# Designing a binder for an exposed strand edge and its greasy neighbors

One loop phenylalanine on this target meets two of the binder's hydrophobic side chains at once. Beside it runs the target's first strand, whose backbone can pair with a strand from a partner. The target is a DUF4123 domain-containing protein from Duganella sp. Leaf126, and the sequence shown may be one domain of it. The binder is a 72-residue miniprotein.

Target sequence: MMSVITTQESQTTLARRLAAWCVVEADQQRFNFRFPDTRRLPCIYAALTEQQRQQMTGPAAEWSYIARDGTWEHLSLIPGITSIHNDVPKLTAQQFAALVADSEGDEIASMLHYRGVMTTEDPYLHHLIISEALKVSRSSSLNAQDKLDWCESCILERQLLSTPKIISKFSSWKKARLTNN

Starting binder, the first parent sequence: DFLEEEMAKLLTPVSESPPPGAGETRRIYILPGDDEDDFLEALEILGDEPLTEEEKEAYREKRRRRRERRRR

Predicted starting complex, target first:
């Protein structure tokens, strides 16, 4: 997954600008800010404030990336010339929580791959299935194991069900889990 | 700075040299993720023509050398 950046900045200046965002701070802890990973990039950019977006992209005219489905997408840039700051960027608890929630689907996909239940090499379909499963189950506050098992049950359907069908499936699945455990 | 140097190693100009001329220019950089095949696909999308196998191999070798330096 790749980004293409069009800018007036030299390679050295752009590298300095982007390097200022490689590490961020949340809750007095430092984290890798994985904006080069285009699976993370849309949520990373969406979580930033307008000022933070301007600092990260500077005078860039275009920032395009290959999305999970292989199609070409663009960040909605806020044009402007900004100086490069040296301080470690700080994220609010709300910004950080959004990033953690976004990464969960890929963590589950990795665990299901290790279990051997992903029998096709269609990572985009798997991503869609897991994402919708997590969205449907979010209000039920499943523990980590139940969440993994729920996502697995959706993967085993081998196709992306419509949202109403996933909602119906979840209701039946949850009822069966709580009674049979 | 270490992070600046590593980021500069990751950024790949579309051409090996800057455009000739004075004044403000548009420059195009590829920022690769961890998937080498996606990097080559992005190059083909940017260009008007498919990459030859020789061109693909040249870029694979550049990326391999960069990854070796990062691990060291």
């Amino acid at each position: 997954m790749m980004s293409v950046i069009t800018t007036q900045e030299s390679q050295t200046t752009l590298a300095r600008r982007l390097a200022a965002w490689c590490v961020v701070e949340a809750d007095q802890q430092r984290f890798n800010f994985r904006f080069p990973d285009t699976r993370r990039l849309p949520c990373i950019y969406a979580a930033l404030t307008e000022q933070q977006r301007q600092q990260m992209t500077g005078p860039a005219a275009e920032w395009s990336y290959i999305a999970r489905d292989g199609t070409w997408e663009h960040l909605s840039l806020i044009p402007g010339i900004t100086s490069i700051h040296n301080d470690v960027p700080k994220l609010t608890a709300q910004q950080f929580a959004a990033l953690v929630a976004d990464s969960e689907g890929d963590e589950i996909a990795s665990m299901l791959h290790y279990r051997g239940v992903m029998t096709t090499e269609d990572p985009y379909l798997h991503h869609l299935i897991i994402s919708e499963a997590l969205k449907v189950s979010r209000s039920s506050s499943l523990n980590a194991q139940d969440k993994l098992d729920w996502c697995e049950s959706c993967i085993l359907e081998r196709q992306l069900l419509s949202t109403p069908k996933i909602i119906s499936k979840f209701s039946s699945w949850k009822k069966a889990r709580l009674t049979n455990n | 700075d270490f992070l600046e140097e590593e980021m500069a190693k990751l950024l790949t100009p579309v051409s090996e040299s800057p455009p000739p001329g004075a004044g403000e220019t548009r420059r195009i950089y590829i920022l690769p993720g961890d998937d080498e095949d996606d990097f080559l696909e992005a190059l083909e999308i940017l260009g008007d023509e498919p990459l030859t196998e020789e061109e693909k191999e040249a870029y694979r070798e550049k990326r391999r050398r960069r990854r070796e330096r990062r691990r060291r």

That phenylalanine is target F35. In the starting model, binder M7, on the first helix, and binder L31, on the first strand, both packed against it. Binder R27, Y29, L31 and G33 paired backbone to backbone with target T7, I5, S3 and M1. Binder L11 sat against target L14 and A15.

Nothing here was measured: the structures were computed, and each outcome came from comparing how a structure prediction model rated the modelled interfaces. A swap that ranked higher was kept, and its sequence became the parent for the next trial.

## Trial 1: M7L and R27K

Two swaps were made together. Binder M7 packed on target A15, L18 and F35. Binder R27 paired with the backbone of target T7 and lay against E9 and S10. M7L kept a hydrophobic side chain, and R27K kept the positive charge.

The double swap ranked lower, so the parent sequence stayed. The model did not place the new binder clearly enough for its contacts to be read, and the two swaps cannot be separated. Similar chemistry was evidently no guarantee of an equal result.

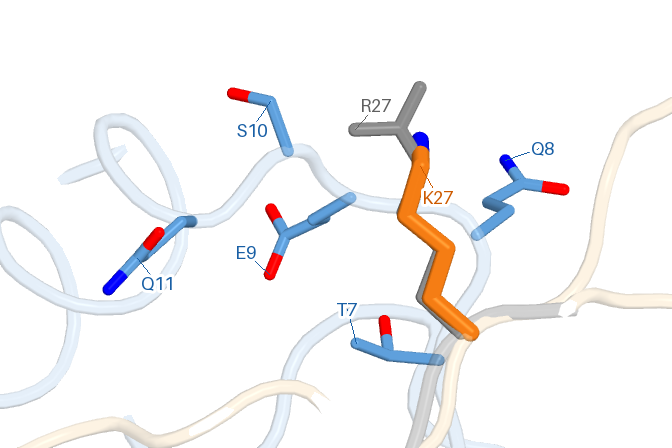
Close-up of R27K near target T7, E9 and S10, with the old side chain in gray, the new one in orange and the target's residues in blue. The close-ups each come from a single predicted structure, whose polar contacts are dashed; the discussion ignores those that don't recur across predictions.

## Trial 2: M7N

Here binder M7 was changed alone. Its flexible, hydrophobic side chain lay among target A15, L18 and F35; asparagine is shorter and polar.

M7N was a poorer predicted binder, and the parent sequence was retained. Again the model settled on no clear placement, so there were no new contacts to compare. A likely reason is that a polar amide is a poor match for a hydrophobic patch.

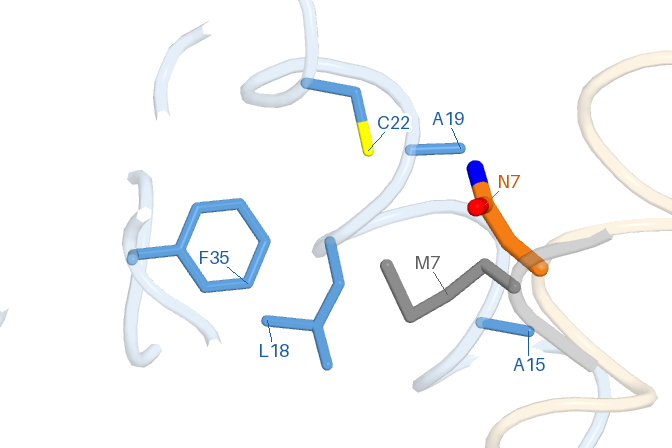
Close-up of M7N, with target A15, L18, A19, C22 and F35.

## Trial 3: E24D

Binder E24 sat in the loop before the first strand, only just within reach of target Q8. Aspartate kept the negative charge on a shorter side chain.

The swap ranked level with the parent sequence, which was left as it was. D24 no longer reached the target steadily, while binder A42, far along the chain, now packed on target W72. The original contact was so slight that losing it probably cost little.

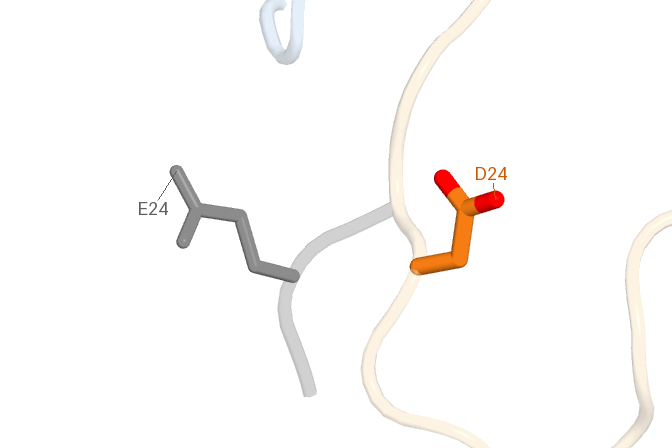
Close-up of E24D, with the old binder laid onto the new pose and no target residue close enough to be drawn.

## Trial 4: E24K

The same loop position was tried with the opposite charge. Binder E24 still had only its marginal contact with target Q8.

Predicted binding was essentially unchanged, and E24 stayed in the parent sequence. K24 brushed Q8 much as glutamate had. Since neither a shorter acid nor a reversed charge mattered, this position probably lies too far out for its charge to count.

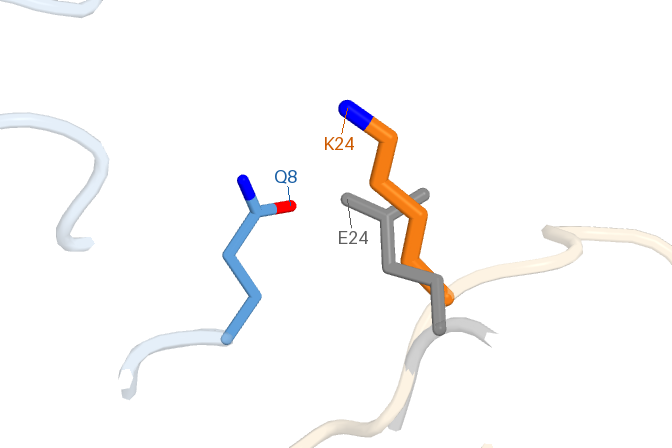
Close-up of E24K, with target Q8.

## Trial 5: L3F

Binder L3, near the start of the first helix, lightly touched target A19, C22 and V23. Phenylalanine offered a larger, aromatic side chain.

The model saw no real difference, so L3 remained. F3 made only a light contact with A19. Added size seems to have brought no benefit because the larger ring did not find more of the target to cover.

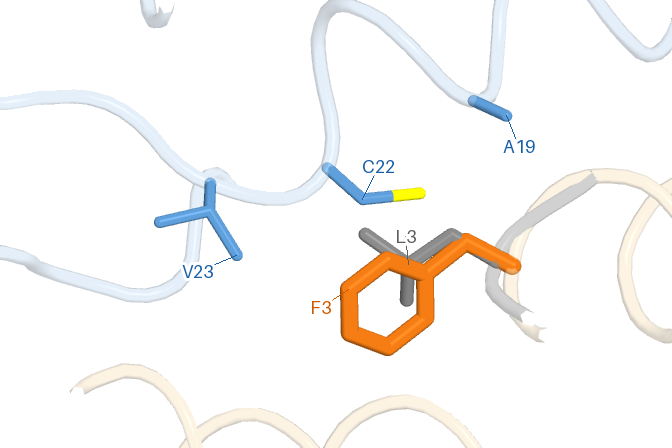
Close-up of L3F, with target A19, C22 and V23.

## Trial 6: F39P

Binder F39 was in the loop after the first strand and had no steady contact with the target. Proline replaced its large aromatic side chain with a small ring that restricts the backbone.

F39P was predicted to improve binding, and it was carried forward into the parent sequence. P39 itself came only lightly against target R34. Elsewhere, binder L3 now packed on target C22, and binder D34 packed on target D37 despite their like charges. The gain may reflect a stiffer loop, since P39's own contact was small.

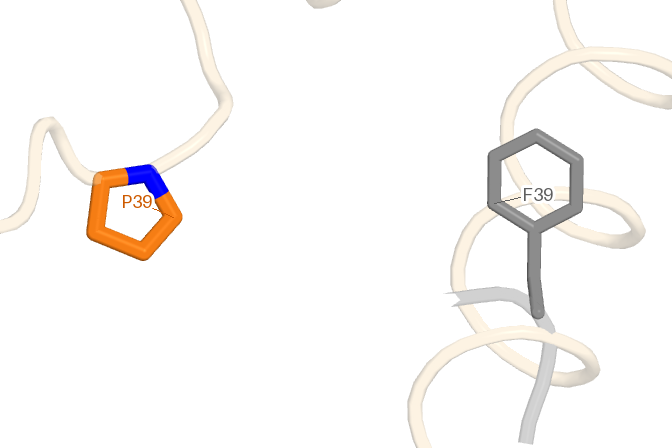
Close-up of F39P, with the old binder laid onto the new pose and no target residue close enough to be drawn.

## Trial 7: G23D and I45P

These swaps came together. Binder G23, in the loop before the first strand, had no steady target contact. Binder I45, on the second strand, packed on target F31.

The pair was predicted to stabilize the complex, and both swaps joined the parent sequence. D23 still made no steady contact, and P45 still packed on F31. Nearby, the backbones of binder P39 and L40 gained hydrogen bonds to target R34 and R40, and L40 packed on E107. Proline may have kept enough hydrophobic surface for F31, but the credit cannot be divided between the two swaps.

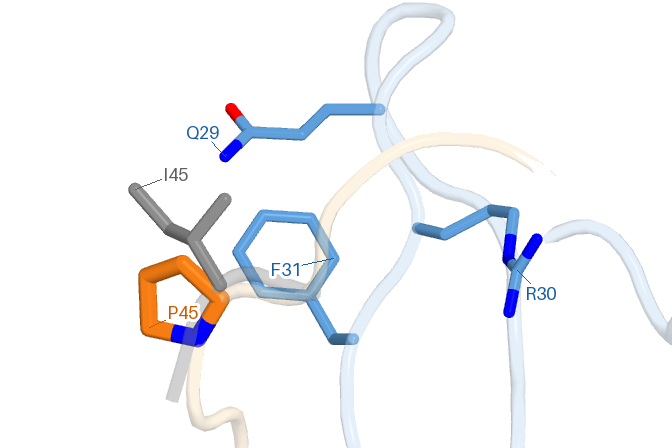
Close-up of I45P, with target Q29, R30 and F31.

## Trial 8: L40P

Binder L40 followed P39 in the loop. Its backbone hydrogen-bonded to target R40, and its side chain packed on D106 and E107.

L40P ranked higher than its parent and became part of the new one. P40 kept all of those contacts. The backbones of binder D38 and P39 gained hydrogen bonds to target R39, and binder R66 packed on target P36, while binder A42 lost its packing on L99. A plausible reason is that a second proline further limited the loop's flexibility.

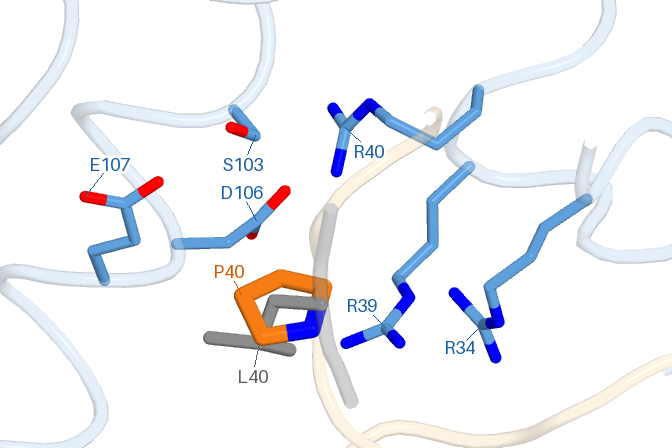
Close-up of L40P, with target R34, R39, R40, D106 and E107.

## Trial 9: L51N

Binder L51 lay in the loop before the second helix and only grazed target R30. Asparagine exchanged a hydrophobic side chain for a polar one.

Despite that faint contact, the swap was predicted to impair binding severely, and L51 was kept. N51 had no steady contact. Binder G47 lost its backbone hydrogen bond to target R30, and binder Y59 lost both its hydrogen bond to and its packing on target N32. A new salt bridge between binder E4 and target R16 did not make up for this. L51 may matter mainly for hydrophobic packing within the binder.

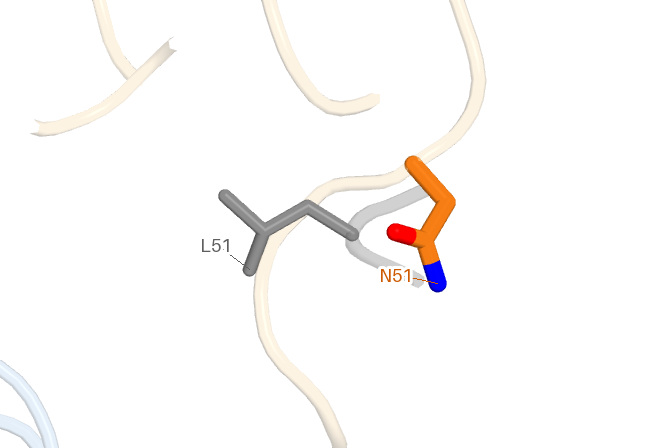
Close-up of L51N, with the old binder laid onto the new pose and no target residue close enough to be drawn.

## Trial 10: L3I and L46F

Binder L3 now packed on target C22. Binder L46 packed on target V23, R30, F31 and N32, and paired with R30 through its backbone. The trial combined a branched side chain at position 3 with a larger aromatic one at position 46.

Together they made a poorer predicted binder, and neither was kept. I3 reached both A19 and C22, and F46 retained every contact of L46. Yet binder G47 and E49 lost contacts with R30, and binder Y59 lost its hydrogen bond to N32. The bulk of F46 may have disturbed its neighbors, though the trial does not isolate it.

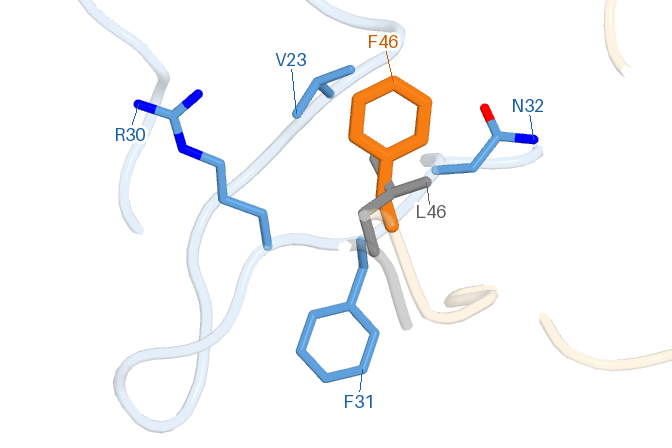
Close-up of L46F, with target V23, R30, F31 and N32.

## Trial 11: L43M and K62R

Binder L43, on the second strand, packed on target F31, F33, F96 and L99. Binder K62, on the second helix, lightly touched N32. Both swaps were conservative: one hydrophobic side chain for another, and one positive charge for another.

The result was a tie, and the parent sequence did not change. M43 packed on the same four residues, and R62 still only brushed N32. Preserved polarity and charge probably explain the match.

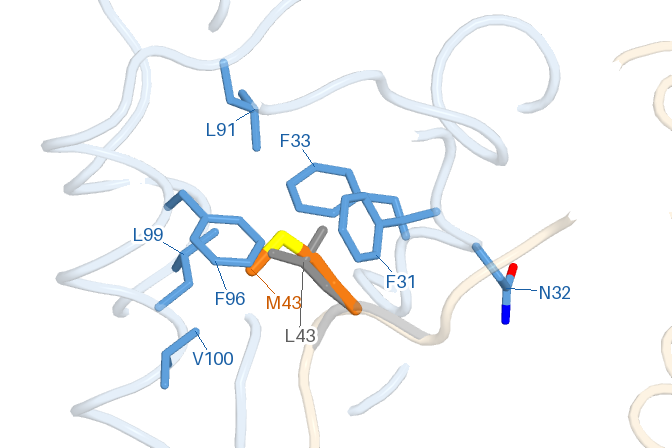
Close-up of L43M, with target F31, F33, F96 and L99.

## Trial 12: Y29K and I30L

Binder Y29 paired with target I5, packed on T7, Q11 and L14, and used its side chain to hydrogen-bond to the backbones of E9 and Q11. Its neighbor I30 packed on M2. The swaps put a charged chain at 29 and a differently shaped hydrophobic one at 30.

Predicted binding fell sharply, and both original residues stayed. L30 took over pairing with target S3 and packing on I5, F35 and P36, contacts that had belonged to binder L31, and added W63. K29 now packed on M2, while R26 paired with T7 in place of R27. The strand had apparently slipped by one residue, perhaps because lysine could not replace tyrosine's aromatic packing. The pair was not separated.

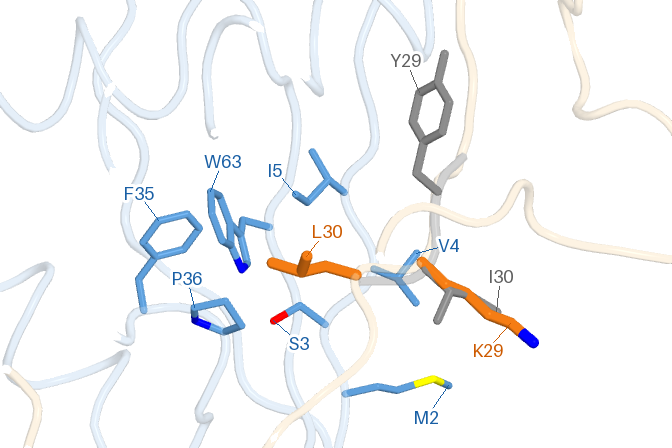
Close-up of Y29K and I30L, with target M2, S3, I5, F35, P36 and W63.

## Trial 13: A8I and E24T

Binder A8, on the first helix, made a backbone hydrogen bond to target Q11. Binder E24 still had its slight contact with Q8. Isoleucine added hydrophobic bulk, and threonine removed a charge.

The double swap ranked about even with the parent sequence, which was kept. I8 preserved the hydrogen bond and also packed on A15; T24 touched Q8 as lightly as before. The added packing was perhaps too small to register.

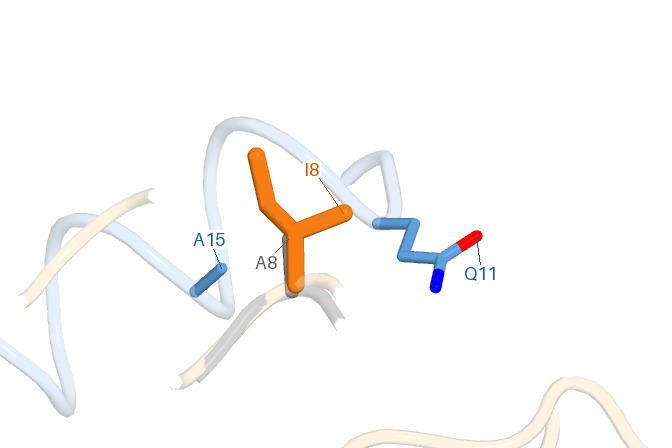
Close-up of A8I, with target Q11 and A15.

## Trial 14: D48Q

Binder D48, in the loop after the second strand, lay at the fringe of target R30. Glutamine removed its negative charge.

This made no appreciable difference to predicted binding, and D48 stayed. Q48 kept the same light contact with R30, which suggests that the aspartate's charge had contributed little.

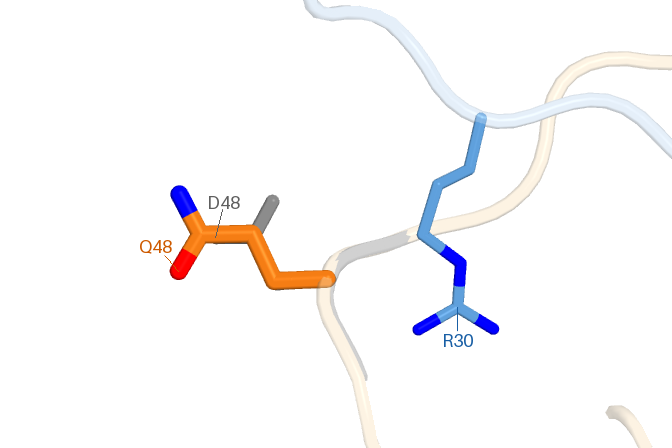
Close-up of D48Q, with target R30.

## Trial 15: D35Y

Binder D35 followed the first strand, and its backbone hydrogen-bonded to target R39. Tyrosine brought a large aromatic side chain in place of a small charged one.

D35Y neither gained nor lost ground, so the parent sequence stood. Y35 only grazed target M1 and R39, without the earlier hydrogen bond, while the backbone of binder D48 gained one to R30. The loss and the gain may have roughly balanced.

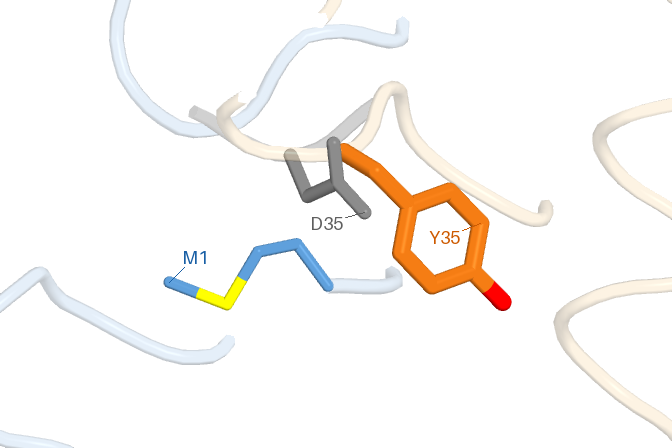
Close-up of D35Y, with target M1.

## Trial 16: L31F and L51Y

Binder L31 paired with target S3 and packed on I5, F35 and P36. Binder L51 again only grazed R30. Both swaps installed larger aromatic side chains.

The combination was predicted to destabilize the complex strongly and was not carried forward. Binder F31 kept the pairing and also reached L18 and W63, while Y51 lightly touched V23 and N32. However, M7 lost F35, L11 lost L18, and I30 lost M2. The larger ring at 31 may have crowded its neighbors, but the change at 51 could also have contributed.

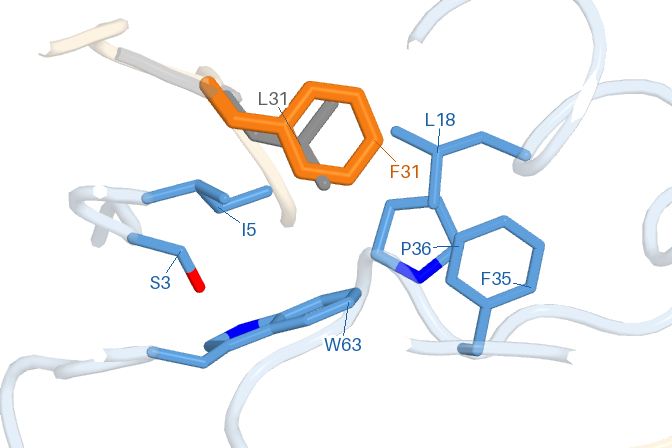
Close-up of L31F, with target S3, I5, L18, F35, P36 and W63.

## The final design

The best design was the parent sequence reached in trial 8, carrying G23D, F39P, L40P and I45P. It ranked far higher than the starting binder, and its predicted interface was well defined.

Final binder sequence: DFLEEEMAKLLTPVSESPPPGADETRRIYILPGDDEDDPPEALEPLGDEPLTEEEKEAYREKRRRRRERRRR

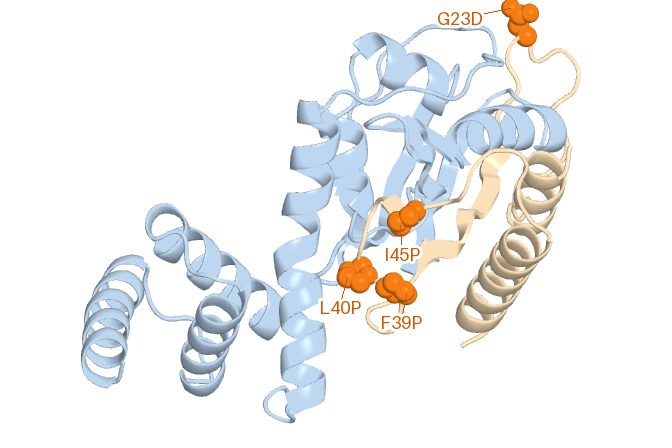
The whole final complex, with the target in pale blue, the binder in pale orange and the side chains that differ from the start as orange spheres.

## What this target wants from a binder

The predictions favored a strand laid along target residues M1 to T7, with binder R27, Y29, L31 and G33 supplying the backbone pairing. Position 29 appeared to want an aromatic side chain that can also hydrogen-bond, and position 31 a medium-sized hydrophobic one. Both lessons come from paired swaps, so they remain tentative.

Around target A15, L18 and F35, position 7 called for a hydrophobic side chain. Asparagine ranked lower on its own; leucine did so only alongside R27K, so its own effect is unknown. On the second strand, position 43 accepted leucine or methionine against target F31, F33, F96 and L99, and position 45 tolerated proline against F31.

The loop at 39 and 40 favored proline, each one ranking higher when tested alone. Position 51 favored leucine over asparagine, though it hardly touched the target. Position 24 accepted every side chain tried, and position 48 accepted glutamine, so neither offered an obvious route to improvement.

The main things to avoid were polar side chains in hydrophobic places, and extra bulk where the fit was already close. More contact at one residue did not ensure a better predicted complex: binder F31 touched more of the target, yet its neighbors lost their hold.